# Side-chain changes in a nanobody against a zinc-ribbon protein

The target is a zinc-ribbon domain-containing protein from Sphingopyxis. The surface the nanobody covers takes in short strands, cysteine-bearing loops, a helix with acidic side chains and a neighboring hydrophobic patch. All structures here are computed, so read every effect on binding as a prediction rather than a measurement.

Target sequence: MSREYVYEARDLVDAGAMHYNVLARCPCGHASILESIDLWDWFRRRGWDIRMRSVPRRLKCSACEDAGRARQGPSIELVRKEATVMLPSADMREFKREVQRRR

Starting nanobody: QVQLQESGGGLVQPGGSLRLSCAASGRTVSRIAMSWFRQAPGKEREFVAVAGPNPAANFYADSVQGRFTVSRDDAKNTVYLQMNSLKPEDTAVYYCAIRIRDWLEGGPRYWGQGTQVTVSA

Residues are numbered sequentially along each chain, without an antibody numbering scheme. Each step alters the incumbent, the best binder so far, and is compared with it.

## Step 1: S35G

Binder S35, in CDR1, hydrogen-bonds to target D66. Does glycine here make the binder stick better?

Prediction: No, it makes binding worse. The variant has no reliable modeled pose, so its contacts are unknown. Losing the hydroxyl that pairs with the target's carboxylate is a plausible cause. S35 stays.

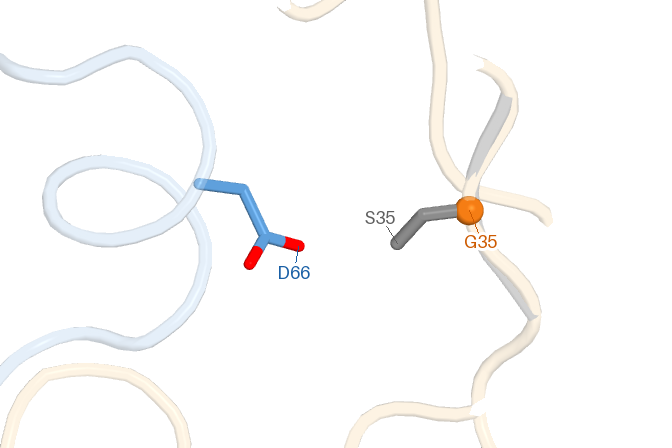
S35G is laid onto the earlier pose beside target D66, with the old side chain gray, the new one orange and target residues blue. Here and below, any dashes link polar atoms that lie close in one sampled model; only those that persist from model to model count as bonds in the text.

## Step 2: D102E

Binder D102, in CDR3, hydrogen-bonds to target S32 and S62 and touches V85. Is the D102E variant worse at binding than the incumbent?

Prediction: No, it is better. Glutamate keeps the bond to target S32 and rests against S62 and V85. Binder V50 gains contact with target A63, and binder P53 shifts from target T84 to H30. The longer acid may let the binder settle more comfortably. D102E is carried forward.

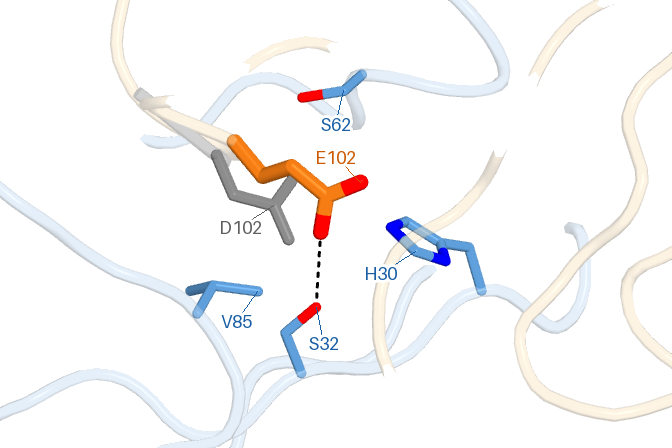
D102E is shown with target H30, S32, S62 and V85.

## Step 3: G52L

Binder G52, in CDR2, makes no lasting contact with the target. How does leucine look for binding?

Prediction: Very promising, with a large improvement. Leucine lies against target H30, probably filling space that glycine leaves empty. Binder R31 gains a hydrogen bond to the backbone of target A83, while binder E102 loses its bond to target S32. G52L joins the incumbent.

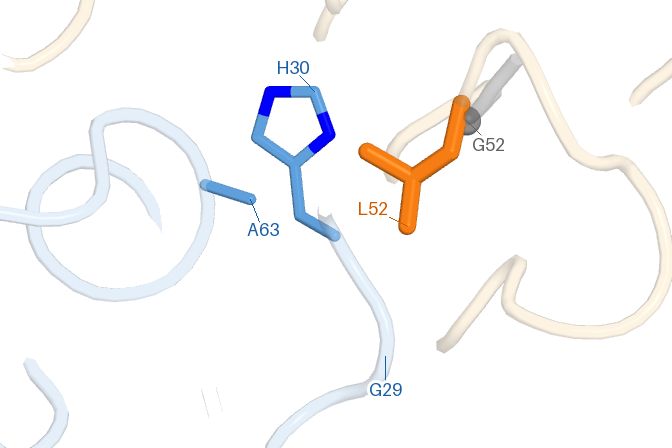
G52L is shown with target G29, H30 and A63.

## Step 4: A57H

Binder A57, in CDR2, touches target G29. Does histidine strengthen binding?

Prediction: No, binding stays roughly where it was. Histidine touches the same glycine and finds no new partner, suggesting that the ring has room but little to do. A57 stays.

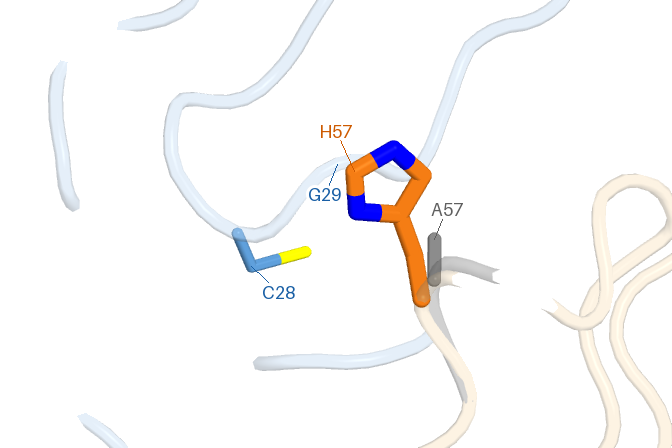
A57H is shown with target C28 and G29.

## Step 5: L52F

Binder L52 rests on target H30. Does the L52F variant bind less well than the incumbent?

Prediction: Yes, it is worse. Phenylalanine reaches target H30 and A63, and binder E102 regains its bond to target S32. However, binder V50 loses target A63, binder S35 no longer presses against target D66, and binder R31 loses its bond to target A83. The rigid ring seems to crowd its neighbors. L52 stays.

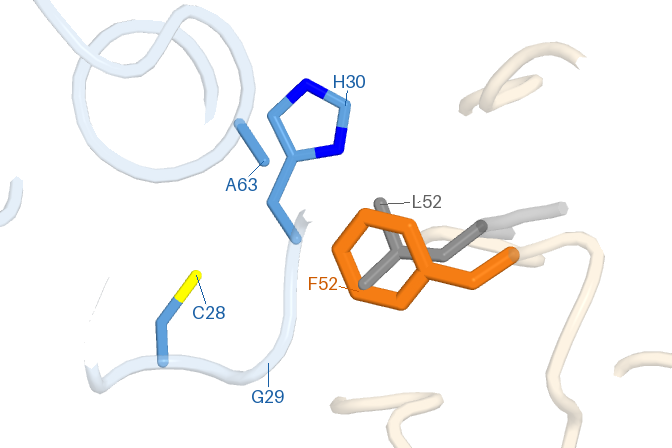
L52F is shown with target C28, G29, H30 and A63.

## Step 6: L52F + E102F

Binder L52 touches target H30, while binder E102 now hydrogen-bonds to that histidine and touches target S62. How does phenylalanine at both positions look?

Prediction: Very poor; binding deteriorates sharply. Binder F52 still meets target H30, and F102 lies against target S62 and V85 but cannot replace the hydrogen bond. The bonds from binder S35 to target D66 and binder R31 to target A83 also go. The drop exceeds that of L52F alone, suggesting that position 102 suits a polar group. Neither change is kept.

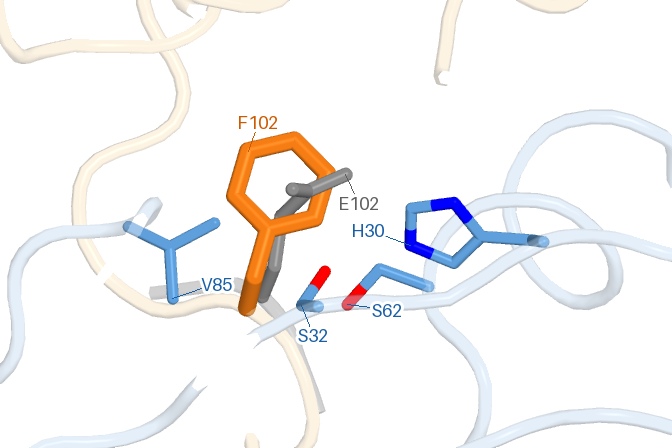
E102F is shown with target H30, S32, S62 and V85.

## Step 7: R99K

Binder R99, in CDR3, forms salt bridges with target E65 and D66. Does lysine make the binder hold more tightly?

Prediction: No, binding is about the same. Lysine bridges only to target E65, and binder R31 loses its bond to target A83. A long, positive side chain near the acidic helix appears sufficient. R99 stays.

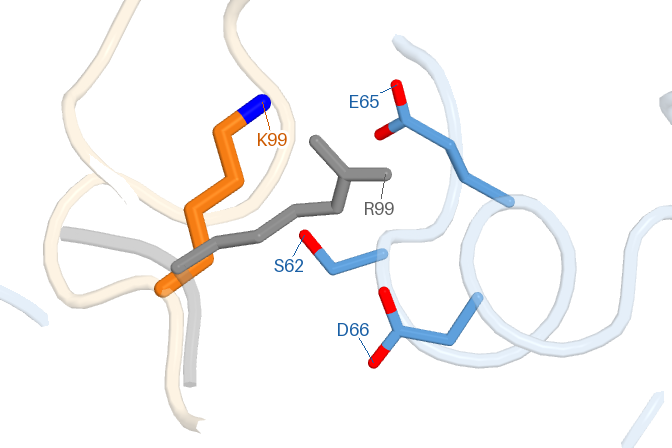
R99K is shown with target S62, E65 and D66.

## Step 8: V50W

Binder V50, in CDR2, sits against target A63. Is the V50W variant a weaker binder than the incumbent?

Prediction: Yes, it is far worse. Tryptophan touches target S62, A63 and D66 and hydrogen-bonds to D66, and new contacts appear elsewhere, including a salt bridge from binder D62 to target R69. But binder S35 loses target D66, and binder R31 loses target A83. The bulky indole probably disturbs a close fit against the helix, which added contacts do not repay. V50 stays.

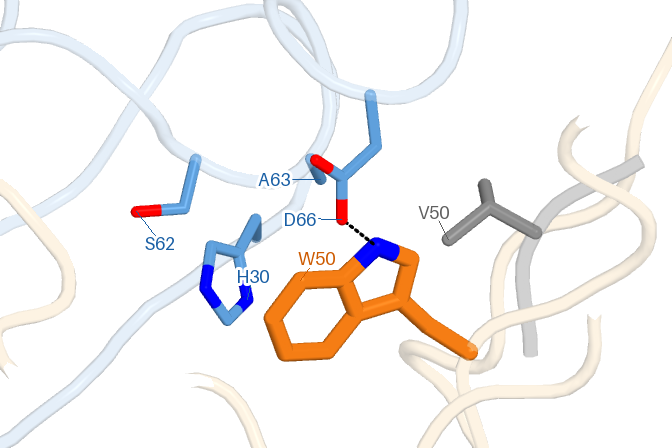
V50W is shown with target H30, S62, A63 and D66.

## Step 9: S35T

Binder S35 both touches and hydrogen-bonds to target D66. How does threonine look here?

Prediction: Unremarkable, with binding essentially unchanged. Threonine preserves the hydrogen bond, although binder E105 loses its contact and salt bridge with target K60. Set beside glycine, this suggests that the hydroxyl is what counts. S35 stays.

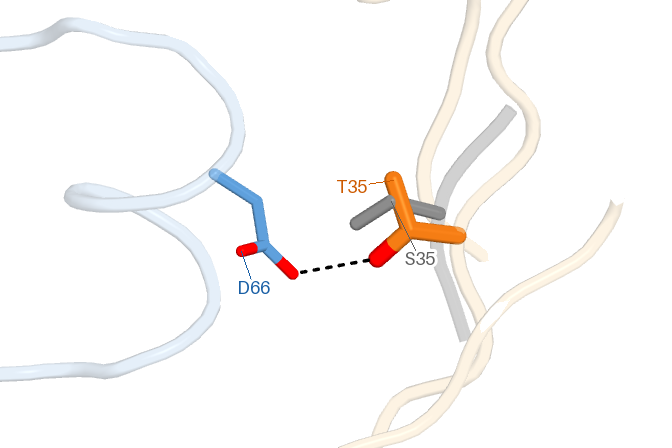
S35T is shown with target D66.

## Step 10: I100L + E105P

In CDR3, binder I100 only grazes target M86, while binder E105 lies against target K60 and forms a salt bridge with it. Do leucine and proline make the binder stick better?

Prediction: Yes, they improve binding. Binder L100 still just brushes target M86, P105 meets target W48, and binder L104 gains target L39. Hydrophobic contact and a stiffer loop may outweigh the lost salt bridge, though neither change is tested alone. Both are carried forward.

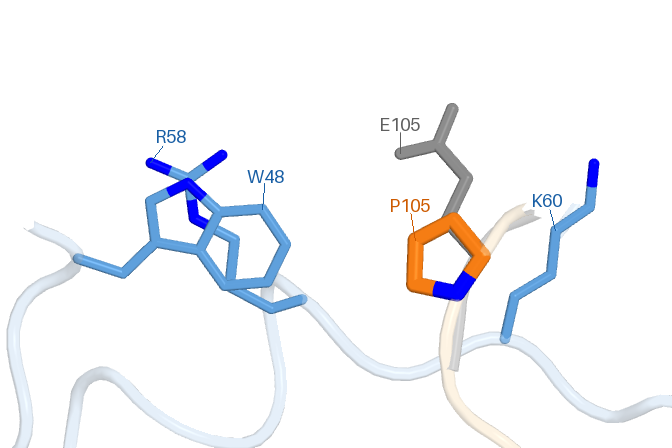
E105P is shown with target W48, R58 and K60.

## Step 11: R31E

Binder R31, in CDR1, now rests against target T84. Is the R31E variant worse at binding than the incumbent?

Prediction: No, it is equivalent. Glutamate touches the same threonine, so charge seems to matter little here. R31 stays.

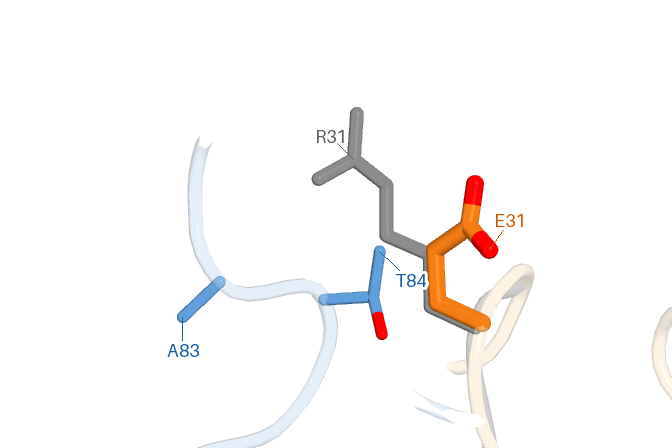
R31E is shown with target A83 and T84.

## Step 12: L52W

Binder L52 lies against target H30. How does tryptophan look in its place?

Prediction: Very poor; binding falls steeply. The indole spans target H30, S62 and A63, but binder R31, S35 and V50 lose their packing against target T84, D66 and A63, respectively. Together with glycine and phenylalanine, this suggests a space that fits leucine and is overfilled by aromatic rings. L52 stays.

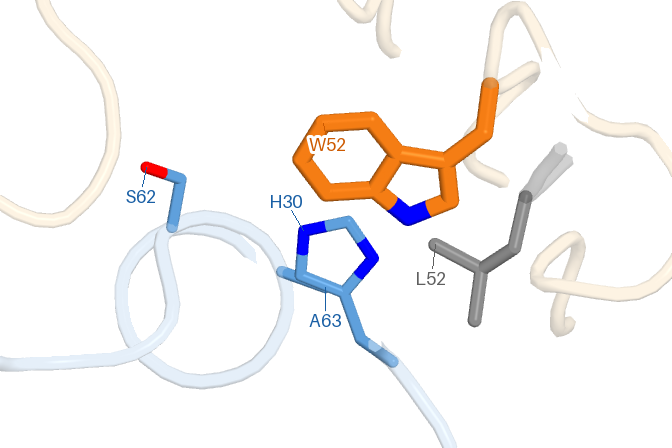
L52W is shown with target H30, S62 and A63.

## Step 13: R101G + R109K

In CDR3, binder R101 lies against target W42 and P88, and binder R109 forms a salt bridge with target D66. Do glycine and lysine improve the hold?

Prediction: No, they make binding worse. Lysine keeps the salt bridge. Glycine gives up target W42 and P88 and makes a backbone hydrogen bond with M86, while binder I32 and E102 gain target V85. Lost side-chain packing at 101 is a likely cause, but the pair does not isolate it. Neither change is kept.

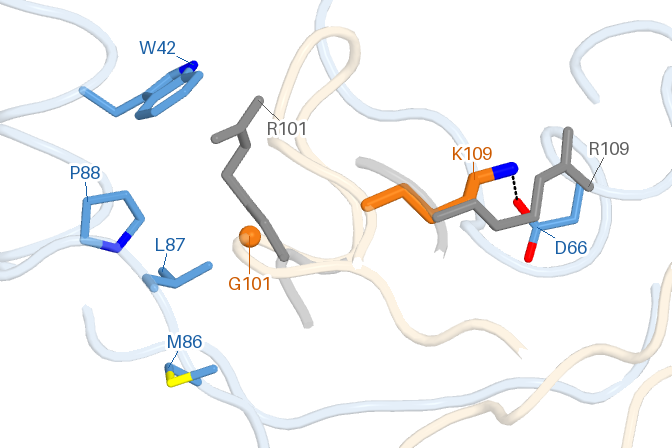
R101G + R109K is shown with target W42, D66, M86, L87 and P88.

## Step 14: R101T

Binder R101 contacts target W42 and P88. Does the R101T variant bind less well than the incumbent?

Prediction: Yes, it is worse. Threonine keeps target P88 but misses W42, and binder W103 loses target P74. Arginine's long, flat side chain probably suits the target's tryptophan, which neither threonine nor glycine reaches. R101 stays.

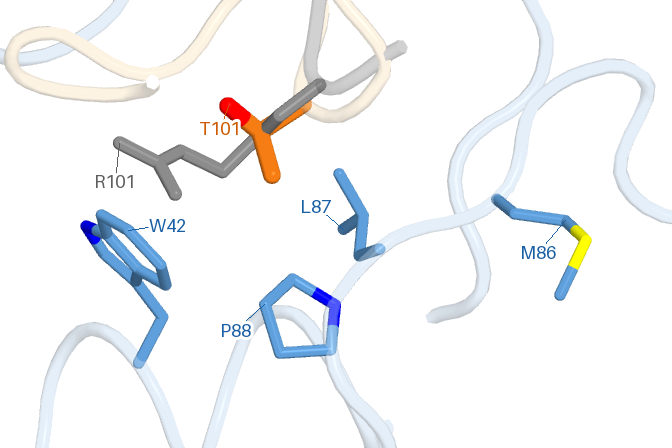
R101T is shown with target W42, M86, L87 and P88.

## Step 15: R31H

Binder R31 touches target T84. How does histidine look for binding?

Prediction: Unremarkable; binding holds about level. Histidine keeps the contact, as glutamate does, consistent with a tolerant position at the edge of the interface. R31 stays.

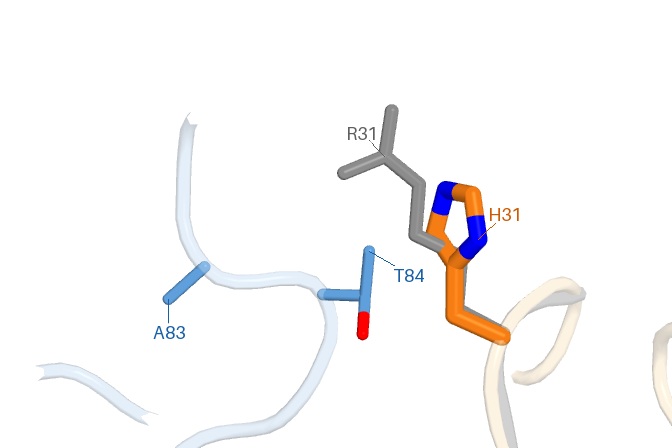
R31H is shown with target A83 and T84.

## Step 16: R99T

Binder R99 lies along target E65 and forms salt bridges with E65 and D66. Does threonine make the binder stick better?

Prediction: No, it weakens binding. Threonine loses the salt bridges and merely grazes target S62. Since lysine is tolerated, the likely need is positive charge with enough reach. R99 stays.

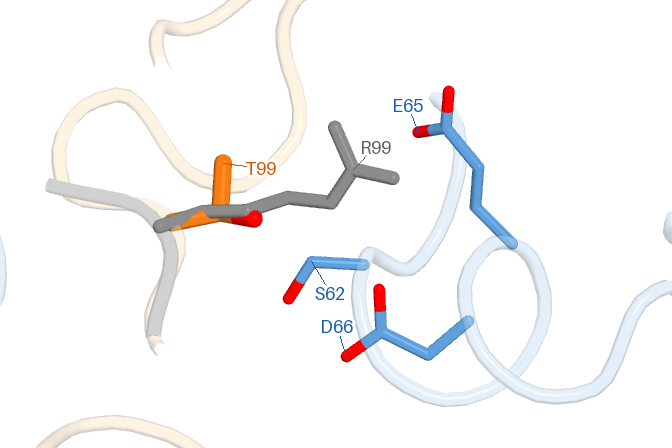
R99T is shown with target S62, E65 and D66.

## Step 17: W103E + L104Y

Binder W103, in CDR3, nestles among target A24, R25, C26, H30, A31, S32, L34, L59, C61 and P74. It hydrogen-bonds to target S32 and, through backbone atoms, to K60 and S62. Binder L104 touches target L39, W42 and L87. Is the W103E + L104Y variant worse at binding than the incumbent?

Prediction: Yes, it is far worse. No dependable pose emerges. A charge in a largely nonpolar pocket is probably costly, and tyrosine may fit the leucine's site badly, but their effects cannot be separated. Neither change is kept.

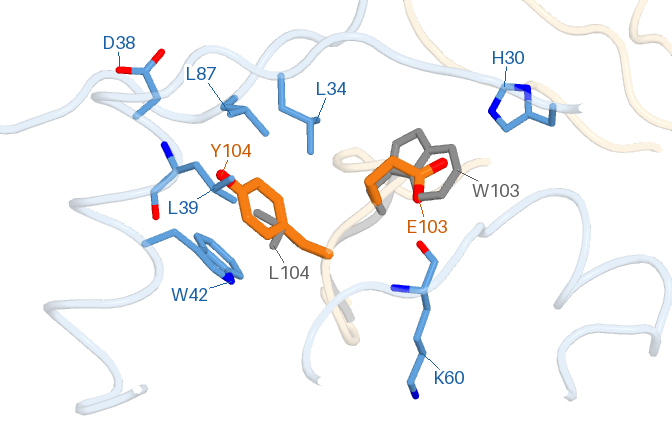
W103E + L104Y is shown with target H30, L34, D38, L39, W42, K60 and L87.

## Step 18: R99T + W103F

Binder R99 pairs with target E65 and D66, and binder W103 fills the pocket running from target A24 to P74. How do threonine at 99 and phenylalanine at 103 look together?

Prediction: Poor; binding deteriorates. Threonine scarcely reaches target D66. Phenylalanine stays in the pocket and keeps the backbone bond to target K60, but loses R25, L34, L59 and the bonds to S32 and S62. Among gains elsewhere, binder E102 bonds to target S32. R99T alone is also worse, so any cost of W103F remains uncertain. Neither change is kept.

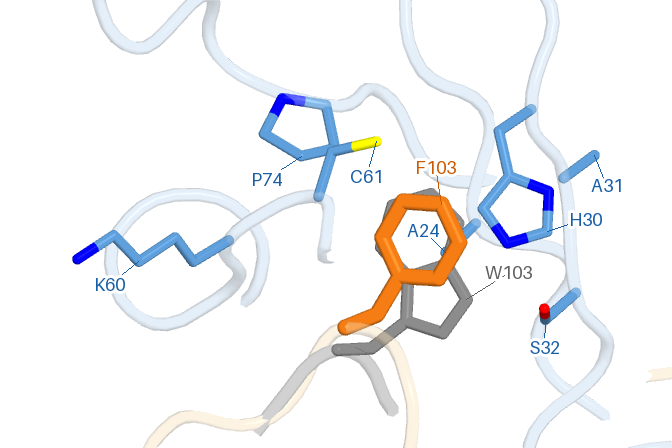
W103F is shown with target A24, H30, A31, S32, K60, C61 and P74.

## The final design

The best design comes from step 10 and carries G52L + I100L + D102E + E105P. It is predicted to bind far better than the starting nanobody, with a confidently modeled interface.

Final sequence: QVQLQESGGGLVQPGGSLRLSCAASGRTVSRIAMSWFRQAPGKEREFVAVALPNPAANFYADSVQGRFTVSRDDAKNTVYLQMNSLKPEDTAVYYCAIRLREWLPGGPRYWGQGTQVTVSA

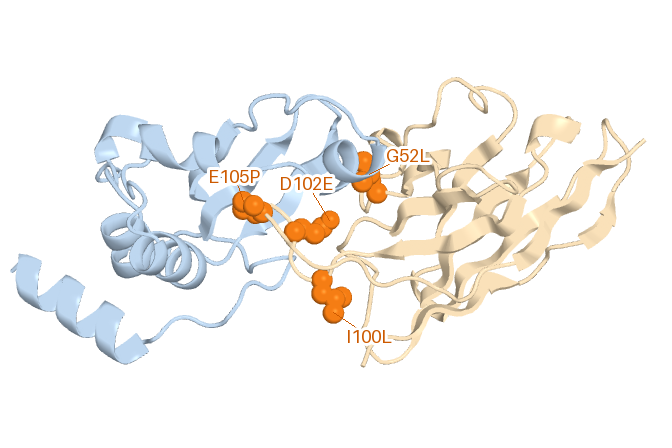
The whole final complex is shown with the target pale blue, the binder pale orange and the side chains that differ from the start as orange spheres.

## What this target wants from a binder

The predictions favor a CDR3 anchored in the pocket around target C26, H30 and C61. Binder W103 makes the broadest contact there, though it is never changed alone. Beside it, L104 and P105 cover the hydrophobic patch of target L39, W42, W48 and L87, with proline's benefit seen only alongside I100L. Position 101 favors a long side chain such as arginine that reaches target W42.

At the acidic helix bearing target E65 and D66, the predictions favor arginine or lysine at binder 99 and a small hydroxyl-bearing residue at 35. Binder R109 adds a salt bridge, and binder F37, F47 and F59 lie against the same helix. Around target H30 and A63, they favor leucine at binder 52, valine at 50 and glutamate at 102. Binder positions 31 and 57 tolerate the replacements tried without gaining from them.

The predictions argue against aromatic bulk at binder 50 or 52, glycine at 35, short side chains at 99 or 101, and probably phenylalanine at 102 or an acid at 103. Filling an empty space is favored only while the neighboring residues keep their fit.